Mutating a minibinder against TsaE

The target is the tRNA threonylcarbamoyladenosine biosynthesis protein TsaE from Gammaproteobacteria.

Target sequence: MLEKEIFGEEAMELFGEKLAASLKSGGVVYLDGNLGMGKTTLVRGMLRGLGYNGPVKSPTYTIVEPYELAGIEAFHFDLYRISDAEELEYMGIRDYFKEGALCLIEWAEMGEGVLPKPDLIVHLDLVRHGRSISIEPKTDYGVEAVNKITQRLAS

Starting binder sequence: EKESLEEIKKKLEKLKKEAKKVLKIKEEKKARKAALKVMEKSEEIMEKVLQQEDIFDKVSGLLEEIKEYLKKLRARAVELKKEKKQ

Backbone model:
Amino acid sequence: MLEKEIFGEEAMELFGEKLAASLKSGGVVYLDGNLGMGKTTLVRGMLRGLGYNGPVKSPTYTIVEPYELAGIEAFHFDLYRISDAEELEYMGIRDYFKEGALCLIEWAEMGEGVLPKPDLIVHLDLVRHGRSISIEPKTDYGVEAVNKITQRLAS
Amino acid sequence: EKESLEEIKKKLEKLKKEAKKVLKIKEEKKARKAALKVMEKSEEIMEKVLQQEDIFDKVSGLLEEIKEYLKKLRARAVELKKEKKQ
């Protein structure tokens, strides 16, 4: 597990860029934390690290936002509005979990029973001096990603 | 562009009052829709506060209170969905 305290949008975006660089083979990332604690800045940084420079917001109403970028596909999900996890199966959600795709999932607990096991769970919380990020690996690939970002932060 | 400390405090106090009201809503869909609104407003305010370290420090106690309400709103939204399925 990696834990870090970060203040400000710029530092959070930079952290997101480094995290995305550690996930160049894709993967499934659950984004845990309250919507009101600034998760969008982290996602923006990650997508920027993959070459996307446009606007980013949580796709609460569209449920999924695809990003076709050079060398990788990324999908940003917000499952808050899903009524039943089985609804995701009817939507064909399994097609988004392609090998090599990076999937960023907010409100993953709404899809419990249907979603794949995450490679990483990212915990974002408000603390006295900004925001804390902790990254919990759940697979061997997730452990490799944590090791890579840990080394990037030490440089 | 830059909001004053007093404008931010006013928005945060309103947000806190809104969160308290939403926690009392019993009807599932109404509660979850209202909770989403509170969380979206919180996200907007948080982006502004996190750009200004001096303002962040001065409202940190209020932010901590709001954080606790947001945690309750999140937990309740999950709980209400689970009860609906039954």

All structures and binding changes here are computed predictions, not laboratory observations.

1. Q: Does E43D+E47K+L50E improve the binder's predicted affinity? A: No, it drops, and the variant has no reliable modelled placement. In helix 2 of the parent sequence, Glu43 hydrogen-bonds to the backbone of target Met37, Gly38 and Thr40, while Leu50 rests against target Phe7 and Arg131. A shorter acid at 43 and a charge at 50 may outweigh any benefit of placing lysine near target Glu9.

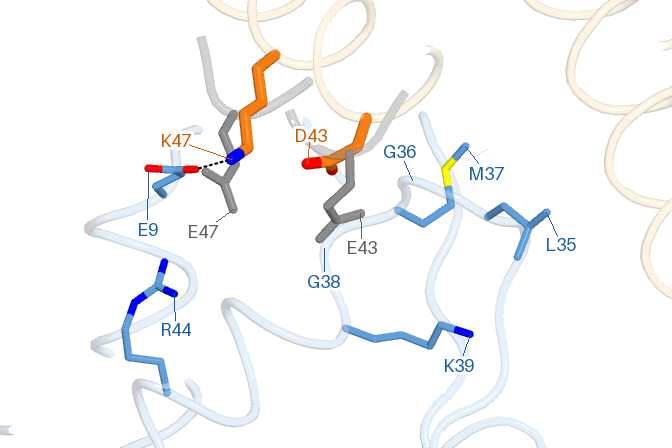
E43D and E47K near target Glu9 and Leu35 to Lys39, with old side chains gray, new ones orange and target residues blue. The close-ups each come from a single predicted structure, whose polar contacts are dashed; the text counts only contacts that most of the models share.

2. Q: How should R32S+E43W+L70S rank against the parent sequence in predicted binding? A: Far below it, with no dependable docking. Binder Arg32 hydrogen-bonds to target Tyr80, and binder Leu70 touches target Asn34. The serines may give up these contacts, and tryptophan may crowd the loop that Glu43 holds.

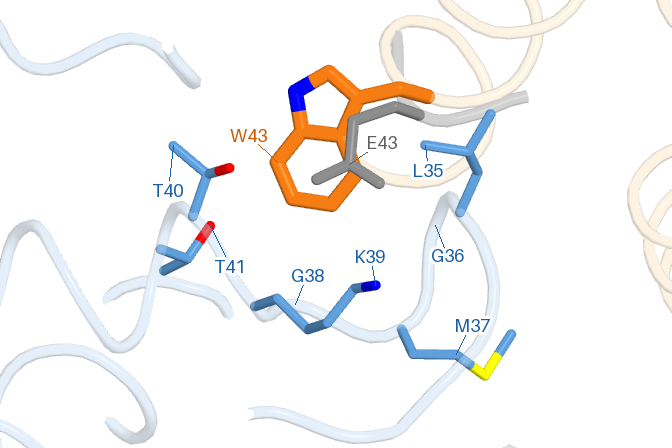
E43W beside target Leu35 to Thr41.

3. Q: Is E40A+R74E predicted to outperform the parent sequence? A: No, it underperforms, and its position is uncertain. Binder Glu40 only grazes target Tyr61, but Arg74, in helix 3, forms salt bridges with target Asp32 and Glu109. Putting an acid between two acids is the likelier problem.

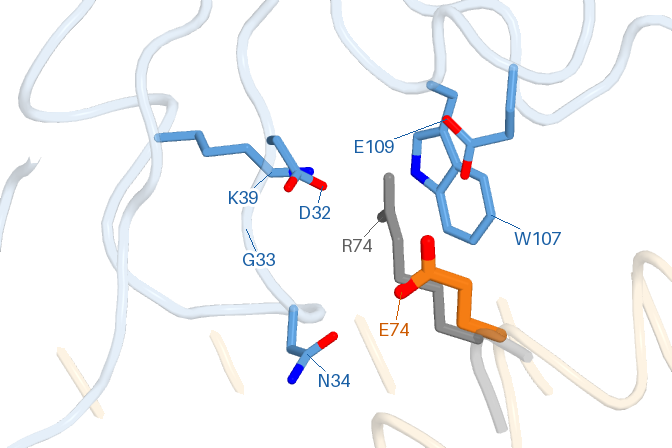
R74E near target Asp32, Trp107 and Glu109.

4. Q: Does S42A+L70A improve predicted affinity? A: No, it falls, and no convincing complex emerges. In the parent sequence, Ser42 brushes target Gly36 and Leu70 meets target Asn34. Both mutations trim side chains beside the same loop, but these modest contacts do not clearly explain the loss.

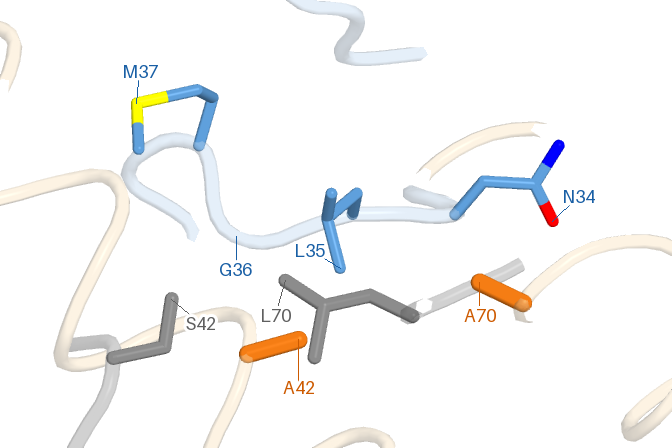
L70A and S42A beside target Asn34 to Met37.

5. Q: Where does M39A+E43Y+K81F rank in predicted binding? A: Below the parent sequence, without a trustworthy placement. Binder Met39 lies against target Leu35, Tyr80 and Trp107, which alanine would struggle to reach. The variant also replaces the side chains that hydrogen-bond to the target's loop backbone (Glu43) and Met110 backbone (Lys81), so the cause may be shared.

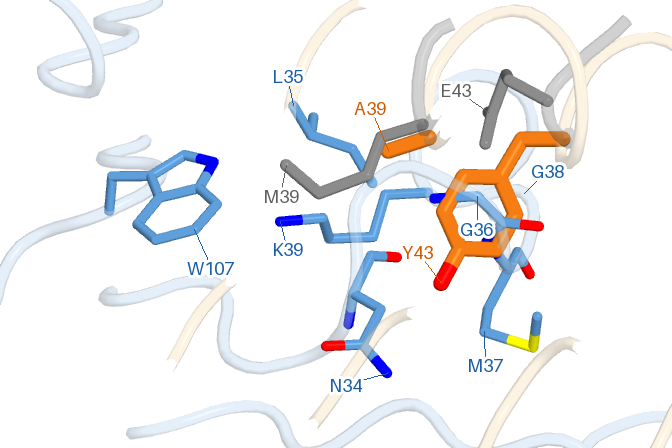
E43Y and M39A, laid onto the earlier design's pose, near target Asn34 to Lys39 and Trp107.

6. Q: Is it fair to expect L50Q+R74Q+K81W to outperform the parent sequence? A: No, it is predicted to do far worse, and its docking is unresolved. Glutamine at binder position 74 cannot form salt bridges, and at 50 it offers target Phe7 a more polar partner. Tryptophan adds bulk where binder Lys81 meets target Met110.

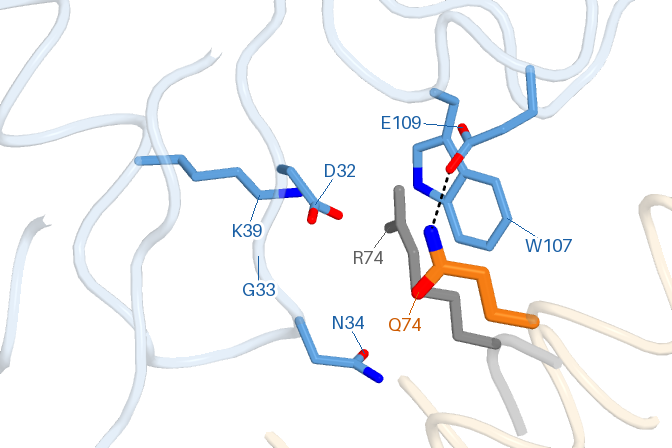
R74Q near target Asp32, Trp107 and Glu109.

7. Q: Does V78I+K85H improve predicted affinity? A: No, it holds about steady, and the parent sequence stays. Binder Ile78 touches target Glu109 as valine did, while His85 makes fuller contact with target Asp84 than lysine did. These helix 3 changes appear to add little.

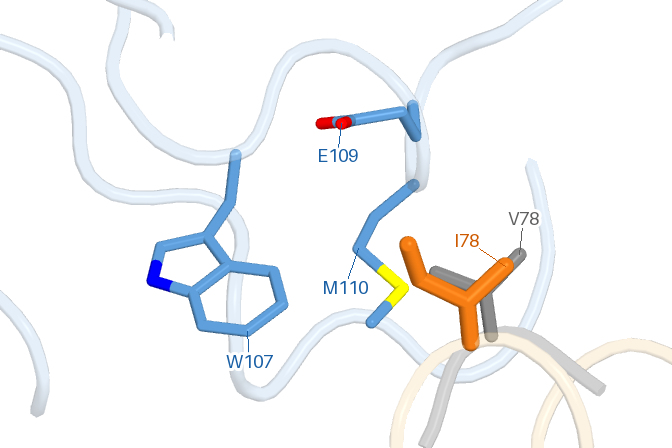
V78I near target Trp107, Glu109 and Met110.

8. Q: How should A35F+L50F+A77F rank in predicted binding? A: Above the parent sequence, which it replaces. The binder's alanines reached only target Tyr80. Now Phe35 covers target Leu35, Tyr80 and Trp107, and Phe77 covers target Tyr80, Trp107 and Met110. Binder Phe50 keeps target Phe7 and Arg131 and adds Leu126 and Gly130. The rings plausibly bury more nonpolar surface, though no single one can be credited.

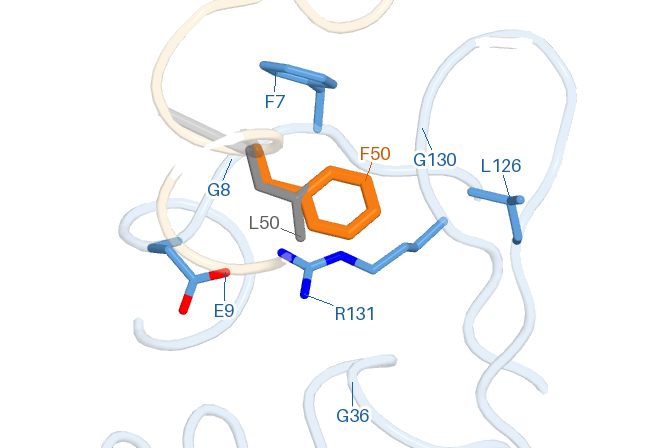
L50F among target Phe7, Leu126, Gly130 and Arg131.

9. Q: Is E47D+F50L+F77I predicted to outperform the new parent sequence? A: No, it underperforms. Binder Leu50 retains only target Arg131, Ile77 loses target Trp107 and merely skims Tyr80 and Met110, and Asp47 no longer reaches target Glu9. This supports the idea that the rings fill space that smaller hydrophobic side chains leave open.

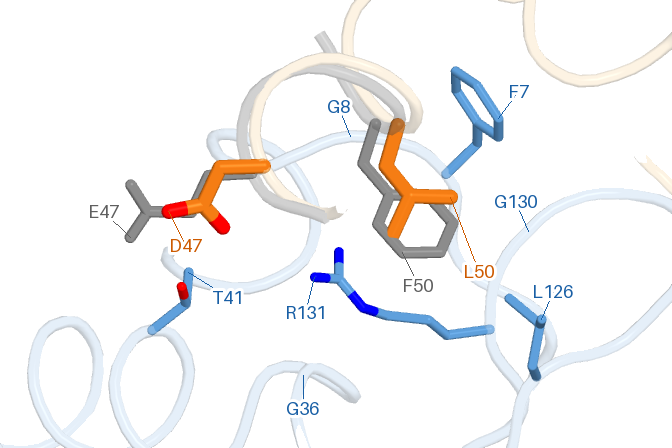
F50L and E47D near target Phe7, Leu126 and Arg131.

10. Q: Does F35M+L36Y+L70K improve predicted affinity? A: No, it drops sharply, leaving no credible placement. The variant removes the binder's ring at 35, enlarges Leu36 against target Tyr61 and Tyr80, and introduces a charge where Leu70 meets target Leu35. Any of these could disturb the nonpolar contact.

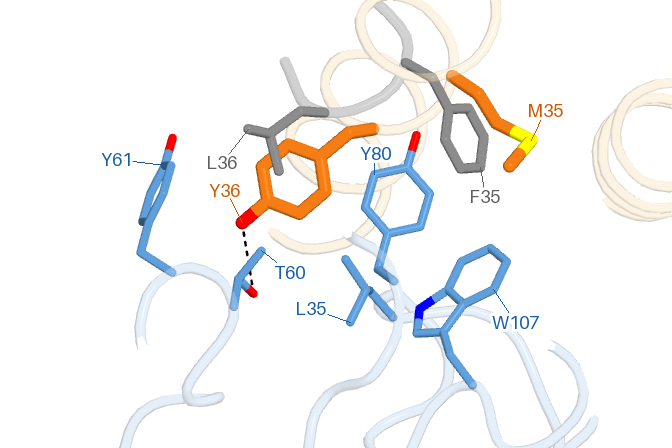
L36Y and F35M near target Leu35, Tyr61, Tyr80 and Trp107.

11. Q: Where does R32K+F35I+K84L rank in predicted binding? A: Far below the parent sequence. Binder Ile35 keeps none of phenylalanine's contacts, and Lys32 loses the hydrogen bonds to target Tyr80 and Ser83. Binder position 84 has no lasting contact either way, so the losses in helix 2 are the likelier cause.

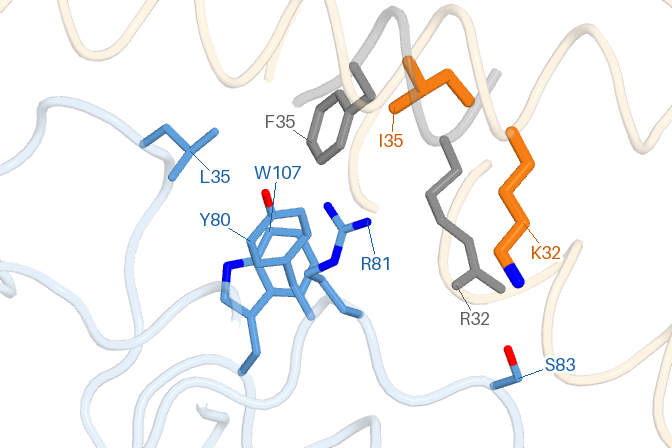
F35I and R32K near target Tyr80, Ser83 and Trp107.

12. Q: Is R74K+V78L+K81I expected to outperform the parent sequence? A: Yes, it is predicted to bind better and becomes the parent sequence. Binder Lys74 pairs with both target Asp32 and Glu109, whereas arginine in the preceding parent paired only with Glu109. Binder Ile81 keeps contact with target Met110 but gives up a hydrogen bond, and Leu78 touches the target only lightly. Better charge pairing and a nonpolar partner for Met110 may both help.

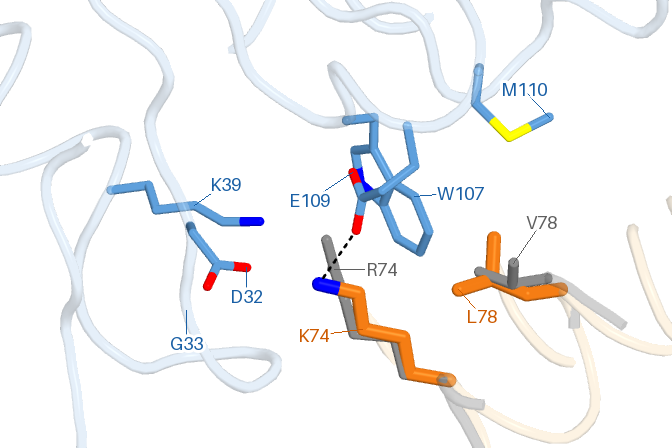
R74K and V78L near target Asp32, Trp107, Glu109 and Met110.

13. Q: Does D57Y+L70T improve predicted affinity? A: Yes, and both mutations are carried forward. Binder Asp57 had no stable contact, whereas Tyr57 lies against target His129 and hydrogen-bonds to it. Binder Thr70 keeps leucine's contact with target Leu35 and adds a hydrogen bond to Asn34. Both side chains combine a hydroxyl with nonpolar surface, which may suit these loops.

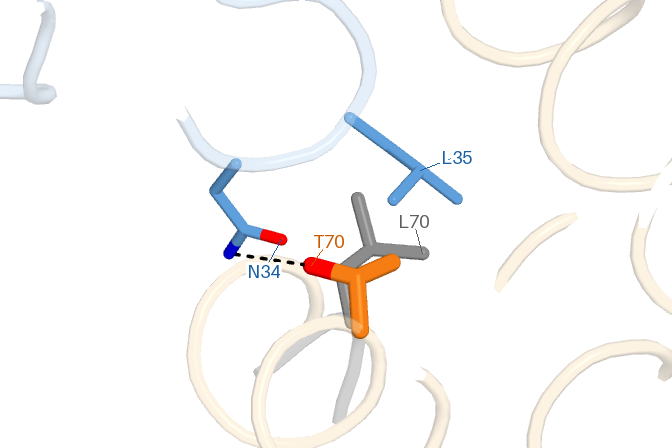
L70T beside target Asn34 and Leu35.

14. Q: How should L36V+Y57E+K74L rank in predicted binding? A: Far below the parent sequence. Binder Val36 keeps target Tyr80 but loses Thr60 and Tyr61, and Glu57 loses target His129. Binder Leu74 still touches target Trp107 but forms no salt bridges. Weakening three sites together probably explains the size of the drop.

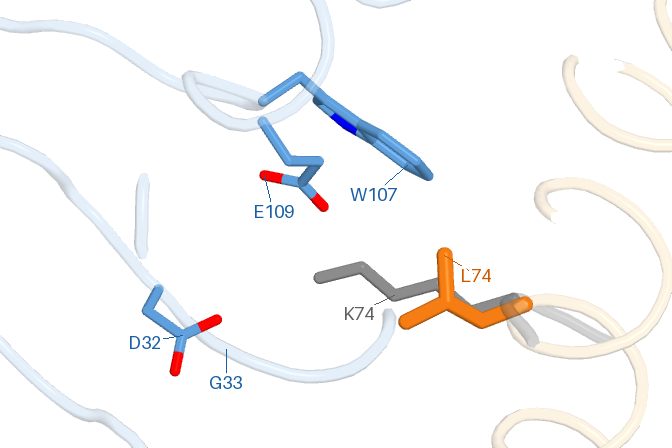
K74L near target Asp32, Trp107 and Glu109.

15. Q: Is S42K+E47D+Q52E predicted to outperform the parent sequence? A: No, it falls far short. Binder Lys42 keeps serine's hydrogen bond to the backbone of target Leu35, Asp47 stays near target Glu9 with less contact, and Glu52 grazes target Phe7 as glutamine did. Binder Tyr57 loses its packing against target His129, but these small changes do not readily explain so large a loss.

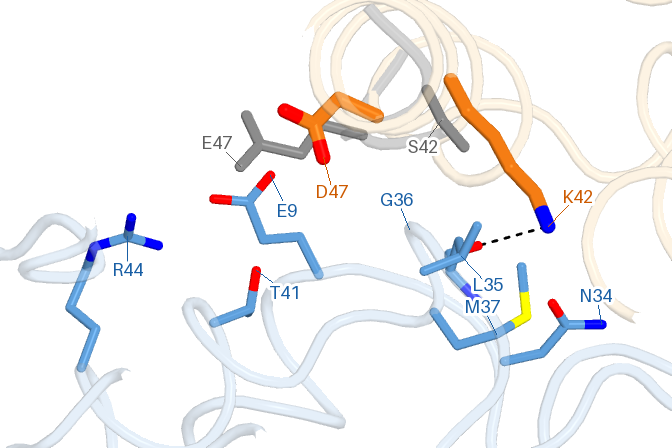
S42K and E47D near target Glu9 and Asn34 to Met37.

16. Q: Does E43A+E47Q improve predicted affinity? A: No, it drops steeply, and the binder docks differently. In the parent sequence, Glu43 now sits near target Glu106 and Glu47 near target Glu9, so removing these charges looks helpful. Instead, binder Ala43 meets target Leu35 and Gln47 loses contact. The glutamates may help set the binder's orientation, although the contacts do not show how.

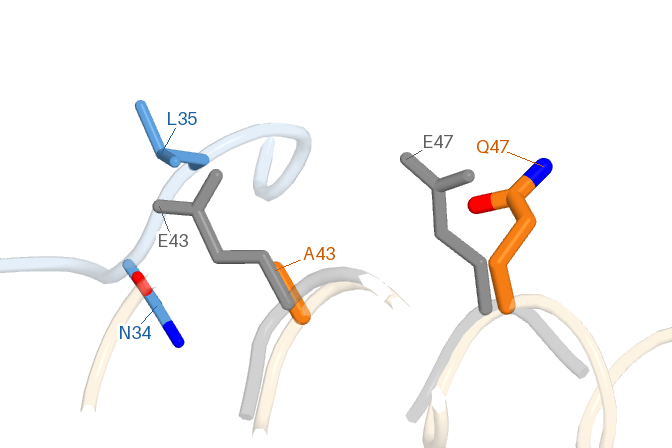
E43A and E47Q near target Asn34 and Leu35, with the old binder laid onto the new pose.

17. Q: Where does M39R+E40Q+T70A rank in predicted binding? A: About level with the parent sequence, which is kept. Binder Arg39 trades methionine's contacts with target Tyr80 and Trp107 for salt bridges to Asp78 and Glu106. Binder Ala70 still touches target Asn34 and Leu35 without the hydrogen bond, and Gln40 loses a marginal contact. Gains and losses may cancel.

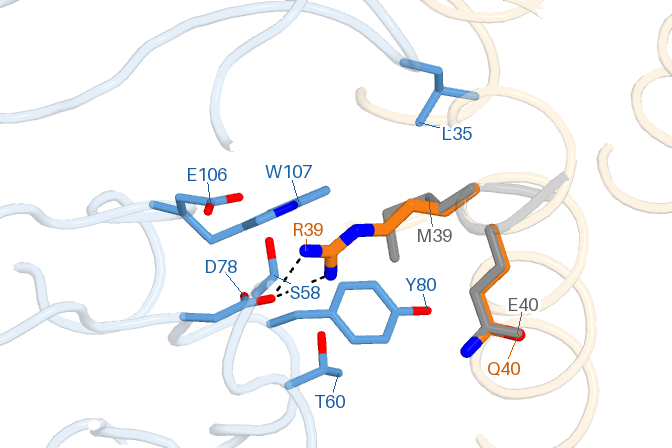
M39R and E40Q near target Asp78, Tyr80, Glu106 and Trp107.

The best design is variant 13, which carries A35F+L50F+D57Y+L70T+R74K+A77F+V78L+K81I. It is predicted to bind far better than the starting binder, with a confidently modelled interface.

Final binder sequence: EKESLEEIKKKLEKLKKEAKKVLKIKEEKKARKAFLKVMEKSEEIMEKVFQQEDIFYKVSGLLEEIKEYTKKLKARFLELIKEKKQ

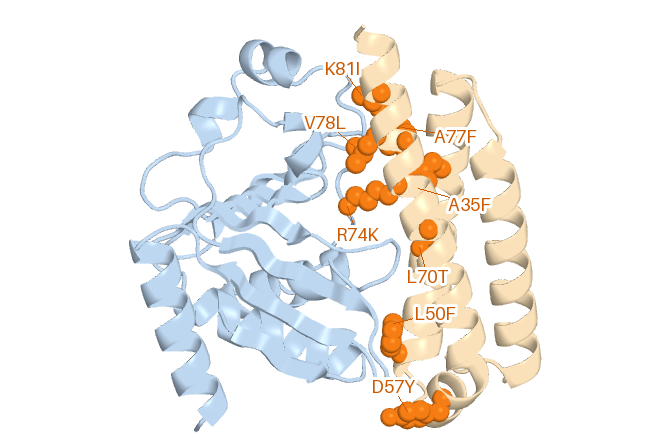
The whole final complex, with the target pale blue, the binder pale orange and side chains that differ from the start as orange spheres.

The predictions favor covering two largely nonpolar target surfaces. Around target Leu35, Tyr80, Trp107 and Met110, they favor binder phenylalanines at 35 and 77, supported by Leu36, Met39 and Ile81. Around target Phe7 and Leu126, they favor binder Phe50 and the unchanged Phe56, with Tyr57 reaching target His129.

Among polar contacts, they favor a positive charge at binder position 74, preferably lysine, facing target Asp32 and Glu109. Binder Arg32 holds target Tyr80, Lys67 pairs with target Asp125, and Ser42 and Thr70 hydrogen-bond to the loop at target Asn34 and Leu35. Arginine at 39 and alanine at 70 appear tolerable together in the later design.

The predictions discourage replacing the binder's phenylalanines with aliphatic side chains, removing the positive charge at 74, or changing Glu43 and Glu47, despite their acidic target neighbors. Because every variant combines mutations, these preferences for individual positions remain inferences.